# Side-chain swaps in a nanobody against MsrA 2

The target is peptide methionine sulfoxide reductase MsrA 2 from Rhizobium meliloti: MLRLLFGFLVTCFLLLPARAAEPQYAIFAGGCFWCVESDFDAVPGVLETISGYAGGKSANPTYEDYAKGGHREVVRVKFDPDRVSYAELVGVLFRTTDPTDGDGQFCDRGFAYTTAIHALNERQAMDAKAEKIKAEAELGRPIVTPVEGAAKFWPAEDYHQDFGKRNPIRYWYYRNGCGRNRTVEKLWGDRAYAGVSH

The starting nanobody is: EVQLVESGGGLVQPGGSLRLSCAASGFILFIYWMSWVRQAPGKGLEWIGRINKIGSTTYNPSLQSLVTISRDNSKNTLYLQMNSLRAEDTATYYCARALGGYLSDLDYWGQGTTVTVSS

Predicted complex (target, then binder):
Amino acid sequence: MLRLLFGFLVTCFLLLPARAAEPQYAIFAGGCFWCVESDFDAVPGVLETISGYAGGKSANPTYEDYAKGGHREVVRVKFDPDRVSYAELVGVLFRTTDPTDGDGQFCDRGFAYTTAIHALNERQAMDAKAEKIKAEAELGRPIVTPVEGAAKFWPAEDYHQDFGKRNPIRYWYYRNGCGRNRTVEKLWGDRAYAGVSH
Amino acid sequence: EVQLVESGGGLVQPGGSLRLSCAASGFILFIYWMSWVRQAPGKGLEWIGRINKIGSTTYNPSLQSLVTISRDNSKNTLYLQMNSLRAEDTATYYCARALGGYLSDLDYWGQGTTVTVSS
Repeated sequence: MLRLLFGFLVTCFLLLPARAAEPQYAIFAGGCFWCVESDFDAVPGVLETISGYAGGKSANPTYEDYAKGGHREVVRVKFDPDRVSYAELVGVLFRTTDPTDGDGQFCDRGFAYTTAIHALNERQAMDAKAEKIKAEAELGRPIVTPVEGAAKFWPAEDYHQDFGKRNPIRYWYYRNGCGRNRTVEKLWGDRAYAGVSH
Repeated sequence: EVQLVESGGGLVQPGGSLRLSCAASGFILFIYWMSWVRQAPGKGLEWIGRINKIGSTTYNPSLQSLVTISRDNSKNTLYLQMNSLRAEDTATYYCARALGGYLSDLDYWGQGTTVTVSS
């Protein structure tokens, strides 16, 4: 009586779970980085926000000299691309700012407080330009926010990080005193803060 | 309407101390950078120092041992403490609101208060 051949079958190779996508980064300027940080922290799928400086020529900018160095206040957003897209984050930037203002944001005047998108690659630049066109059509007005190339990100001093959470009363007085929410609501109406969790 | 009113000037002896006040109205003082500036008779403007939105101060290096800038947020008031006053500190002292971190971005000024240092 001859042997029956024993076949081993590894059935689990095709059933391995897909790995989660790697976190991605975005760099946005939307005026005061306390407010930009606080707004992006409330977006589902955002993992981390770091306030900083970018776009200028000076190295090692500080809170005292970043503007003289040609930098904007920016926030670096770390996000889960399975939960929120870069295009959706660009949409949040436009609907949390006055992107028709080329001279500052709200009470904060000057170049350092202007809106900008610092695209980290060509895909981000393409998506940001497409979202800008959509936002212009929705608003019925030109959006002056530039889509700029990659810039070195300089983290701001520790006392700026999570400012709204660490200083909630003072942050509330600043945000309301600067008129950010009222201005955004007047500009965008029912679309103001779309994508920011309540 | 934005308004800044300086007070506390007057005659003081050499070596004396004086505290100037700047009462702000029409805006919340601590959401802006604020500066002190002086002008001696027949001279140009001299920057004394500033306080940023966080409450950190930066001074003119030539004055930094003599002056202290502070604020009281509950009173919406900025202060300049001056010590070891000299005759060359005789000036009109102004507070000013800044639009940002730039010294050139002073958008609103008070009327000033006069300090005279004399025997």

The site combines helical target residues, including Trp34, Ala67, Tyr159 and Tyr173, with loops carrying Tyr63, Glu64, Asp108 and Arg109. The nanobody's CDR1 lies against tyrosines, CDR2 pairs with both acidic residues, and CDR3 meets Ala67, Lys68 and Arg109. Numbering is sequential along each chain and follows no antibody scheme.

All structures and binding effects here, however plausible, are computed rather than measured. Each candidate is ranked against the parent sequence, the best design up to that point.

## Candidate 1: W33Y

W33Y is predicted to impair binding. In CDR1, Trp33 rests against target Tyr63 and Glu64, whereas the tyrosine variant cannot be placed reliably. The smaller ring may cover this patch inadequately.

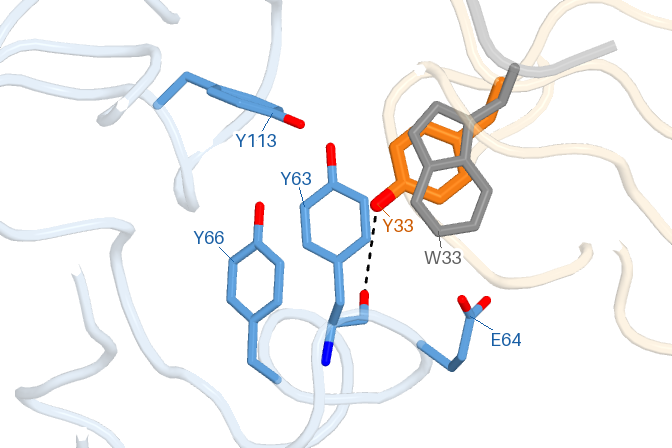
W33Y, with the old side chain gray, the new one orange, and target Tyr63, Glu64, Tyr66 and Tyr113 blue. Throughout, dashed lines are the polar contacts of just the one model drawn; the text counts only contacts that most of the models share.

## Candidate 2: R50K

The CDR2 swap R50K is also predicted to impair binding. Arg50 forms a salt bridge with target Glu64. Lysine keeps the charge but yields no dependable complex, suggesting that arginine's reach or shape matters.

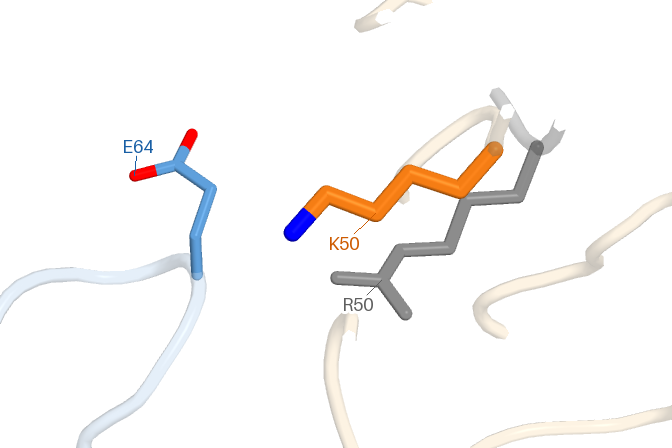
R50K beside target Glu64.

## Candidate 3: I28N

Predicted binding is impaired by I28N in CDR1. Ile28 only grazes target Tyr173 and Gly177, yet asparagine leaves the nanobody's placement uncertain. Such marginal contacts do not explain the loss.

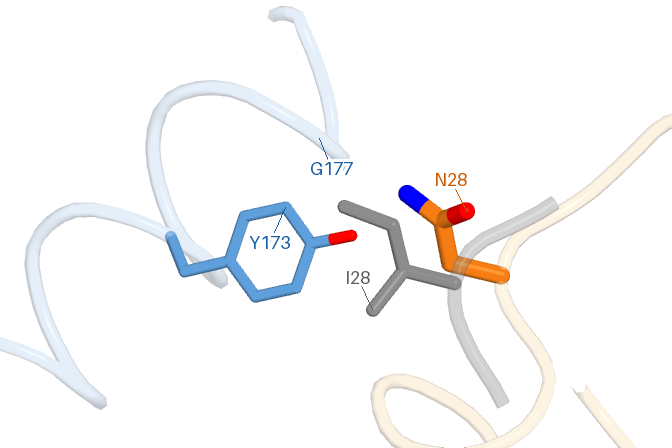
I28N near target Tyr173 and Gly177.

## Candidate 4: G101P

G101P is predicted to improve binding and enters the parent sequence. Gly101 in CDR3 has no lasting partner, while proline lies against target Ala67 and Tyr113. Nanobody Tyr102 also gains packing and a hydrogen bond to the backbone at target Ala112. Proline probably adds nonpolar surface while stiffening the loop.

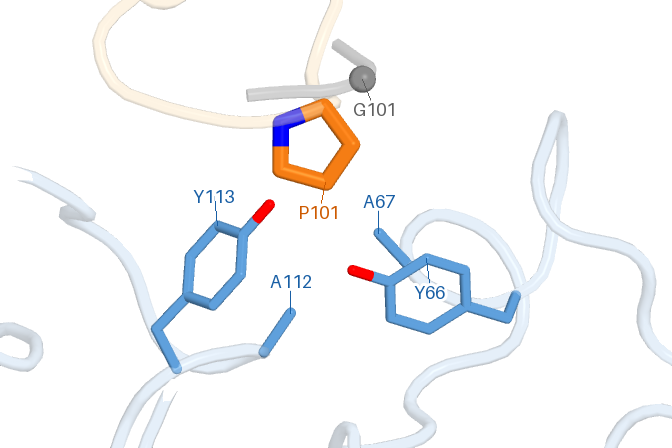
G101P among target Tyr66, Ala67, Ala112 and Tyr113.

## Candidate 5: L99H and G100D

Together, the CDR3 swaps L99H and G100D leave predicted binding essentially unchanged and are not kept. Like leucine, His99 leans on target Arg109 and shares a backbone hydrogen bond with it. Asp100, like glycine, only brushes the surface. Nanobody Tyr102 trades target Ala112 for Lys68.

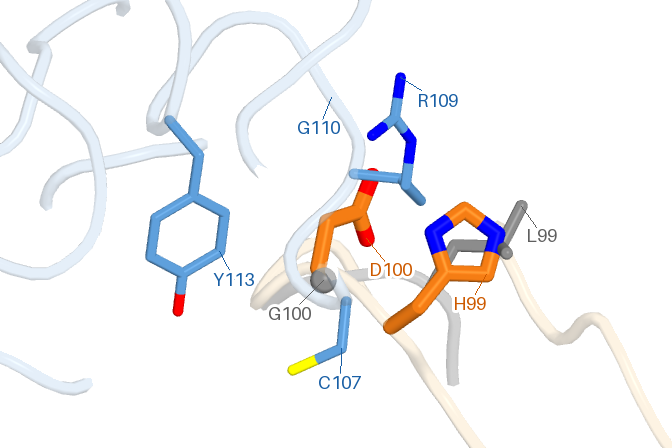
L99H and G100D near target Arg109, Gly110 and Tyr113.

## Candidate 6: I54V

Shortening a CDR2 side chain with I54V is predicted to impair binding. Ile54 contacts target Trp34, Tyr63 and Tyr159. Valine loses Tyr63 and presumably fits this aromatic cluster less snugly.

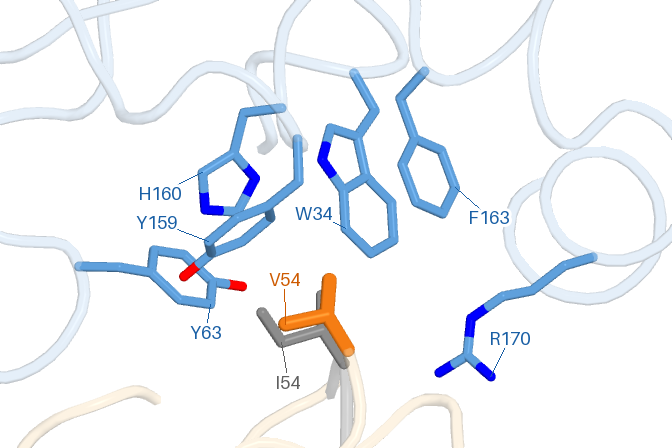
I54V among target Trp34, Tyr63 and Tyr159.

## Candidate 7: L99G

L99G is predicted to improve binding and is carried forward. Glycine gives up leucine's packing against target Arg109 but keeps the hydrogen bond between their backbones. The side chain thus appears dispensable here, although the contacts leave the gain unexplained.

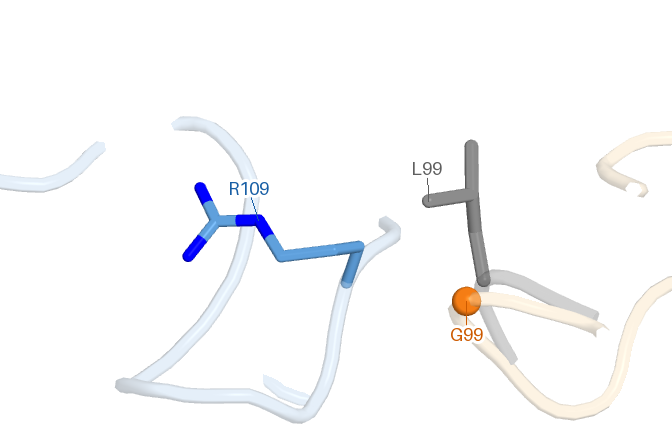
L99G beside target Arg109.

## Candidate 8: I54L

I54L impairs predicted binding. In this parent sequence, Ile54 touches target Trp34 and Tyr159. Leucine adds Tyr63, His160 and Phe163, while nanobody Tyr102 loses its packing against target Ala112. Taken with valine, this suggests that isoleucine's shape matters more than wider contact.

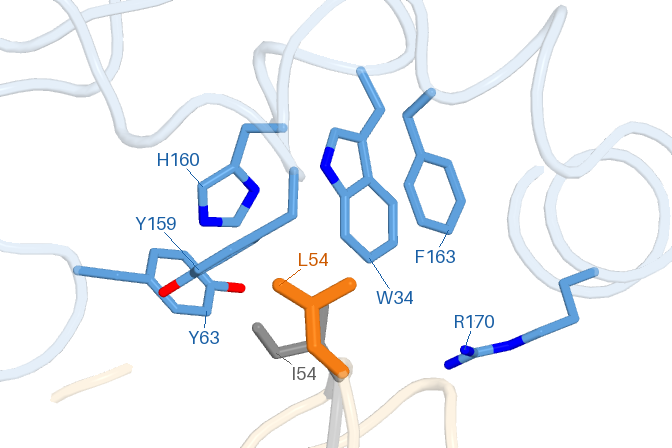
I54L among target Trp34, Tyr63, Tyr159, His160 and Phe163.

## Candidate 9: W33A

W33A is predicted to impair binding severely. Alanine cannot replace the indole's contacts with target Tyr63 and Glu64, and nanobody Arg50 loses its hydrogen bond to the Glu64 backbone. Nanobody Tyr102 also shifts from target Gly110 and Ala112 toward Ala67, so the disturbance seems to spread.

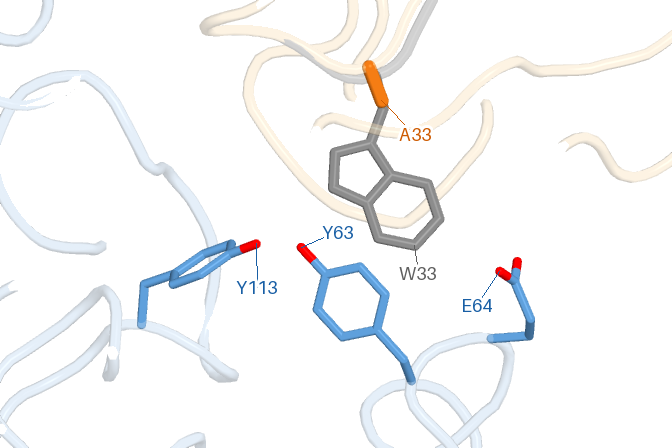
W33A beside target Tyr63, Glu64 and Tyr113.

## Candidate 10: R50K

Repeated in the current parent sequence, R50K is predicted to impair binding greatly. Arg50 here hydrogen-bonds to the backbone of target Glu64, whereas lysine finds no stable partner. Nanobody Trp33, Asn52 and Pro101 lose contacts with target Tyr63, Glu64 and Ala67, respectively. New hydrogen bonds from nanobody Tyr102 apparently cannot compensate.

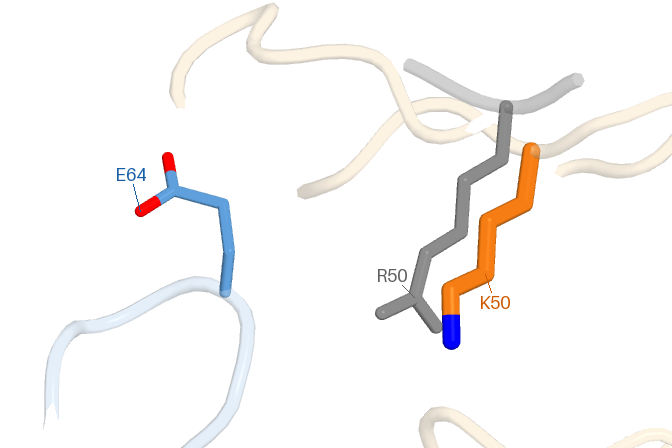
R50K with target Glu64.

## Candidate 11: G100L

G100L sharply impairs predicted binding. Gly100 skims target Arg109 and Tyr113, and the leucine variant gives no trustworthy complex. Since aspartate is tolerated alongside His99, the difficulty may be leucine's nonpolar bulk rather than a strict need for glycine.

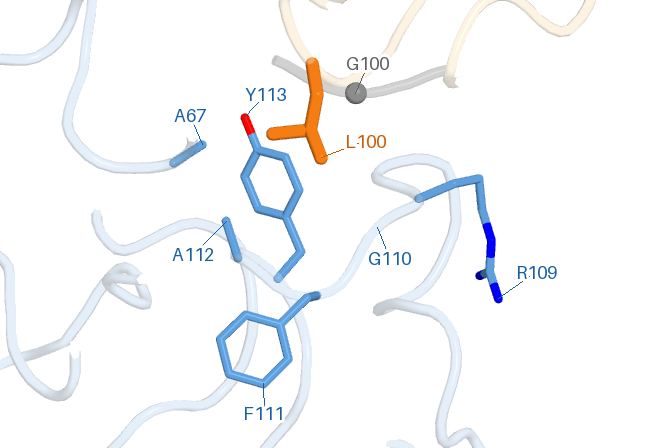
G100L near target Arg109, Phe111 and Tyr113.

## Candidate 12: G99L and Y102L

Combining G99L with Y102L is predicted to improve binding, and both swaps are kept. Restored Leu99 again leans on target Arg109. Leu102 retains target Ala67 and adds Lys68, relinquishing tyrosine's contacts with Gly110 and Ala112. Nanobody Pro101 gains target Tyr66 and Ala112, and nanobody Lys53 reaches target Trp34.

This sequence differs from the lower-ranked candidate 4 only by Y102L, which supports a benefit from that swap. The smaller side chain may let the proline settle closer.

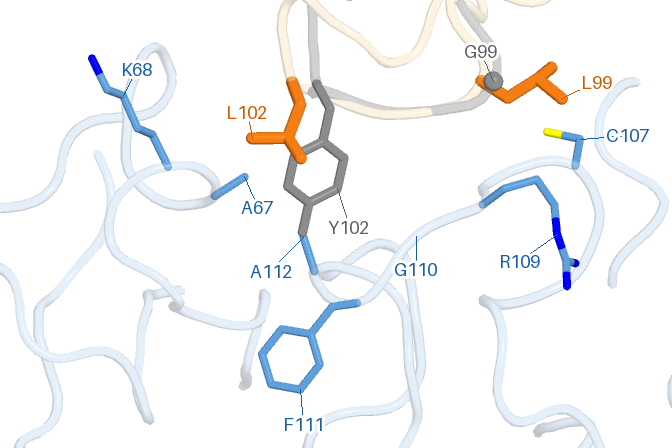
G99L and Y102L near target Ala67, Lys68, Arg109 and Ala112.

## Candidate 13: F30V

In CDR1, F30V is predicted to impair binding strongly. Phe30 lies against target Tyr173, while Val30 offers only a hydrogen bond through its backbone to target Arg170. Nanobody Lys53 also loses target Trp34. The ring-to-ring contact seems hard to replace.

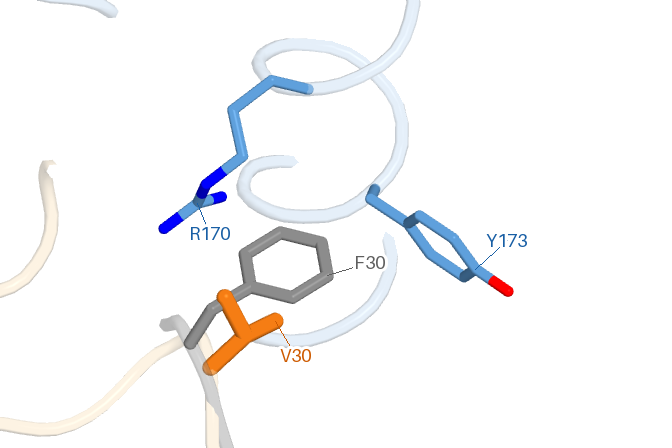
F30V beside target Arg170 and Tyr173.

## Candidate 14: N52S

Predicted binding is greatly impaired by N52S in CDR2. Serine still touches target Tyr63 but lacks asparagine's hydrogen bond to Glu64, probably because it is shorter. That glutamate also loses nanobody Trp33's packing and Arg50's salt bridge. New contacts from nanobody Ile54 and Ser56 do not offset this.

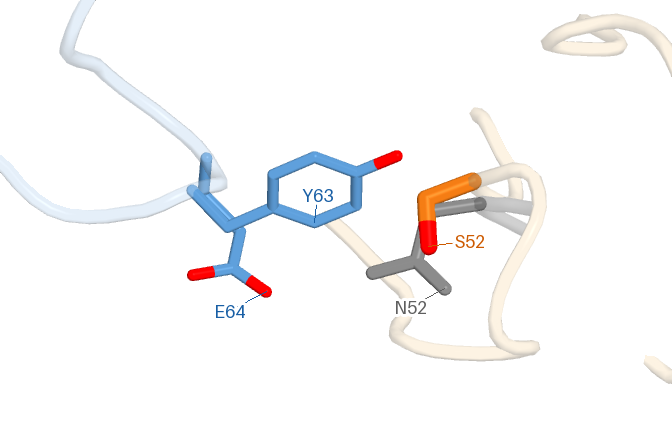
N52S beside target Tyr63 and Glu64.

## Candidate 15: W33M

W33M is predicted to impair binding severely. Methionine preserves tryptophan's contact with target Tyr63 but not Glu64, whose backbone also loses its hydrogen bond from nanobody Arg50. With tyrosine and alanine, this points to a need for the broad, rigid indole.

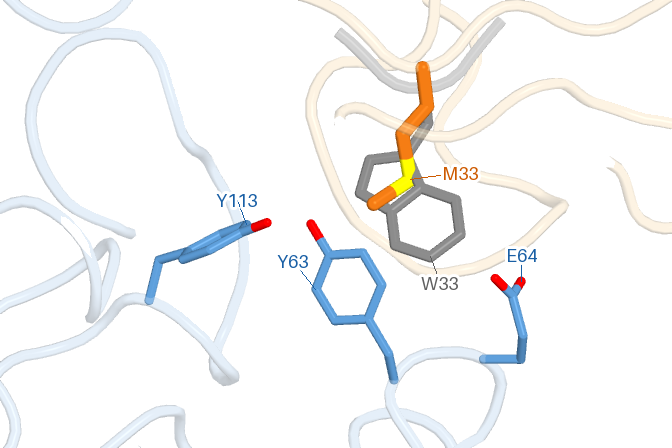
W33M near target Tyr63, Glu64 and Tyr113.

## Candidate 16: I31Y

The CDR1 swap I31Y heavily impairs predicted binding. Ile31 fits against target Tyr174 and Gly177, but no reliable arrangement emerges with tyrosine. Its ring may be too large for this close approach to a helix.

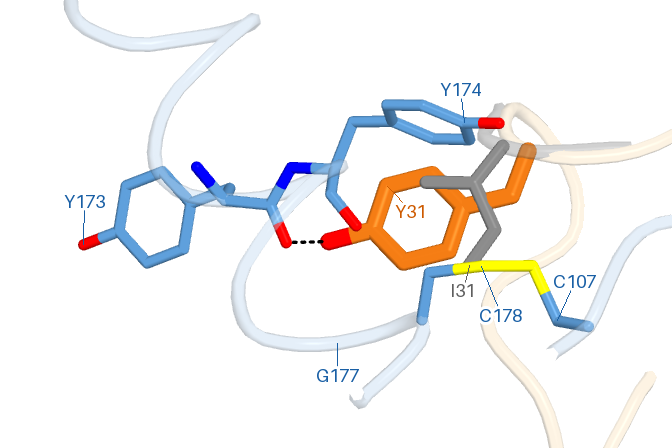
I31Y near target Tyr173, Tyr174, Gly177 and Cys178.

## Candidate 17: I28Q and R50Y

Paired, I28Q and R50Y are predicted to impair binding drastically. Ile28 lightly touches target Tyr173 and Gly177, and Arg50 holds target Glu64 by both side chain and backbone. The variant's placement is unresolved. Losing the charge is a plausible cause, but the two swaps cannot be separated.

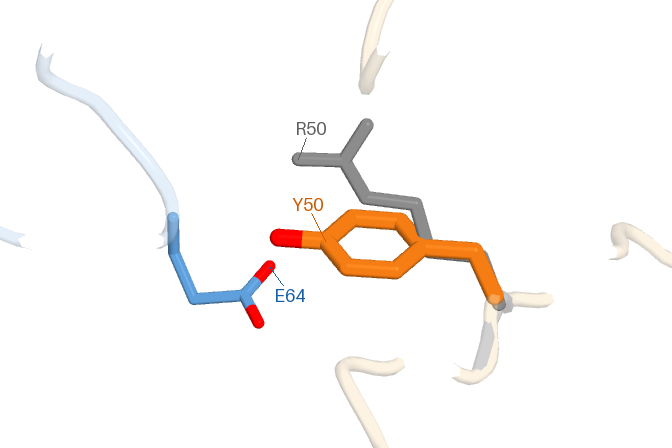
R50Y beside target Glu64, with the variant laid onto the parent sequence's pose.

## Candidate 18: P101A

P101A is predicted to impair binding. Pro101 nestles among target Tyr66, Ala67, Ala112 and Tyr113, of which alanine keeps only Tyr66. As in the comparison with glycine, the ring appears to supply useful surface and rigidity.

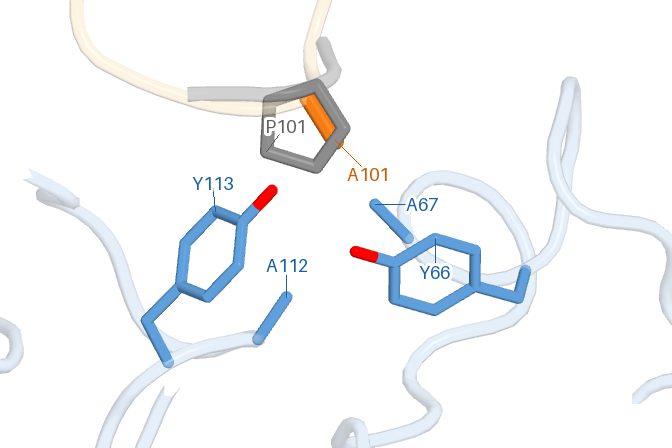
P101A among target Tyr66, Ala67, Ala112 and Tyr113.

## The final sequence and the target's preferences

Candidate 12 ranks best overall. Its net swaps, G101P and Y102L, are predicted to improve binding greatly over the start, and its interface is modelled with confidence.

Its sequence is: EVQLVESGGGLVQPGGSLRLSCAASGFILFIYWMSWVRQAPGKGLEWIGRINKIGSTTYNPSLQSLVTISRDNSKNTLYLQMNSLRAEDTATYYCARALGPLLSDLDYWGQGTTVTVSS

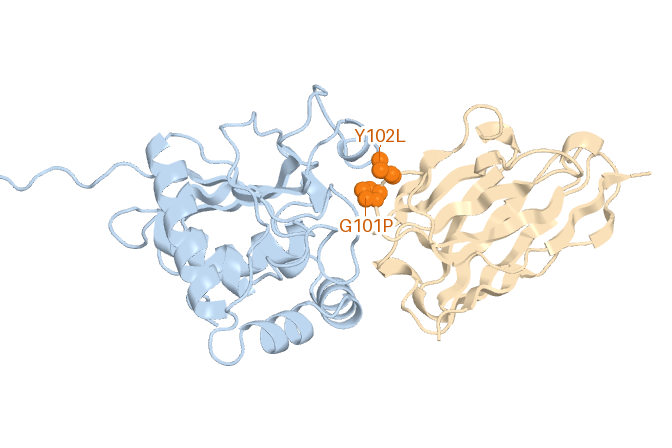
The final complex, with the target pale blue, the nanobody pale orange and side chains that differ from the start as orange spheres.

The predictions favor a binder that surrounds target Tyr63 and Glu64 with a broad indole at position 33, arginine at 50 and asparagine at 52. Nanobody Thr58 also hydrogen-bonds to target Glu64, and nanobody Lys53 forms a salt bridge with target Asp108, though neither is varied here.

On the target's aromatic surfaces, they favor closely matched hydrophobic shapes: phenylalanine at 30 against Tyr173, isoleucine at 31 against Tyr174, and isoleucine at 54 against Trp34 and Tyr159. In CDR3, they favor proline at 101 and leucine at 102 around target Ala67, while position 99 keeps its backbone hydrogen bond to target Arg109 with varied side chains.

They disfavor smaller residues at 30, 33 and 52, tyrosine at 31, leucine at 100 and a polar amide at 28. Even conservative swaps such as R50K, I54V and I54L impair predicted binding, so matching charge or hydrophobicity appears insufficient without matching shape.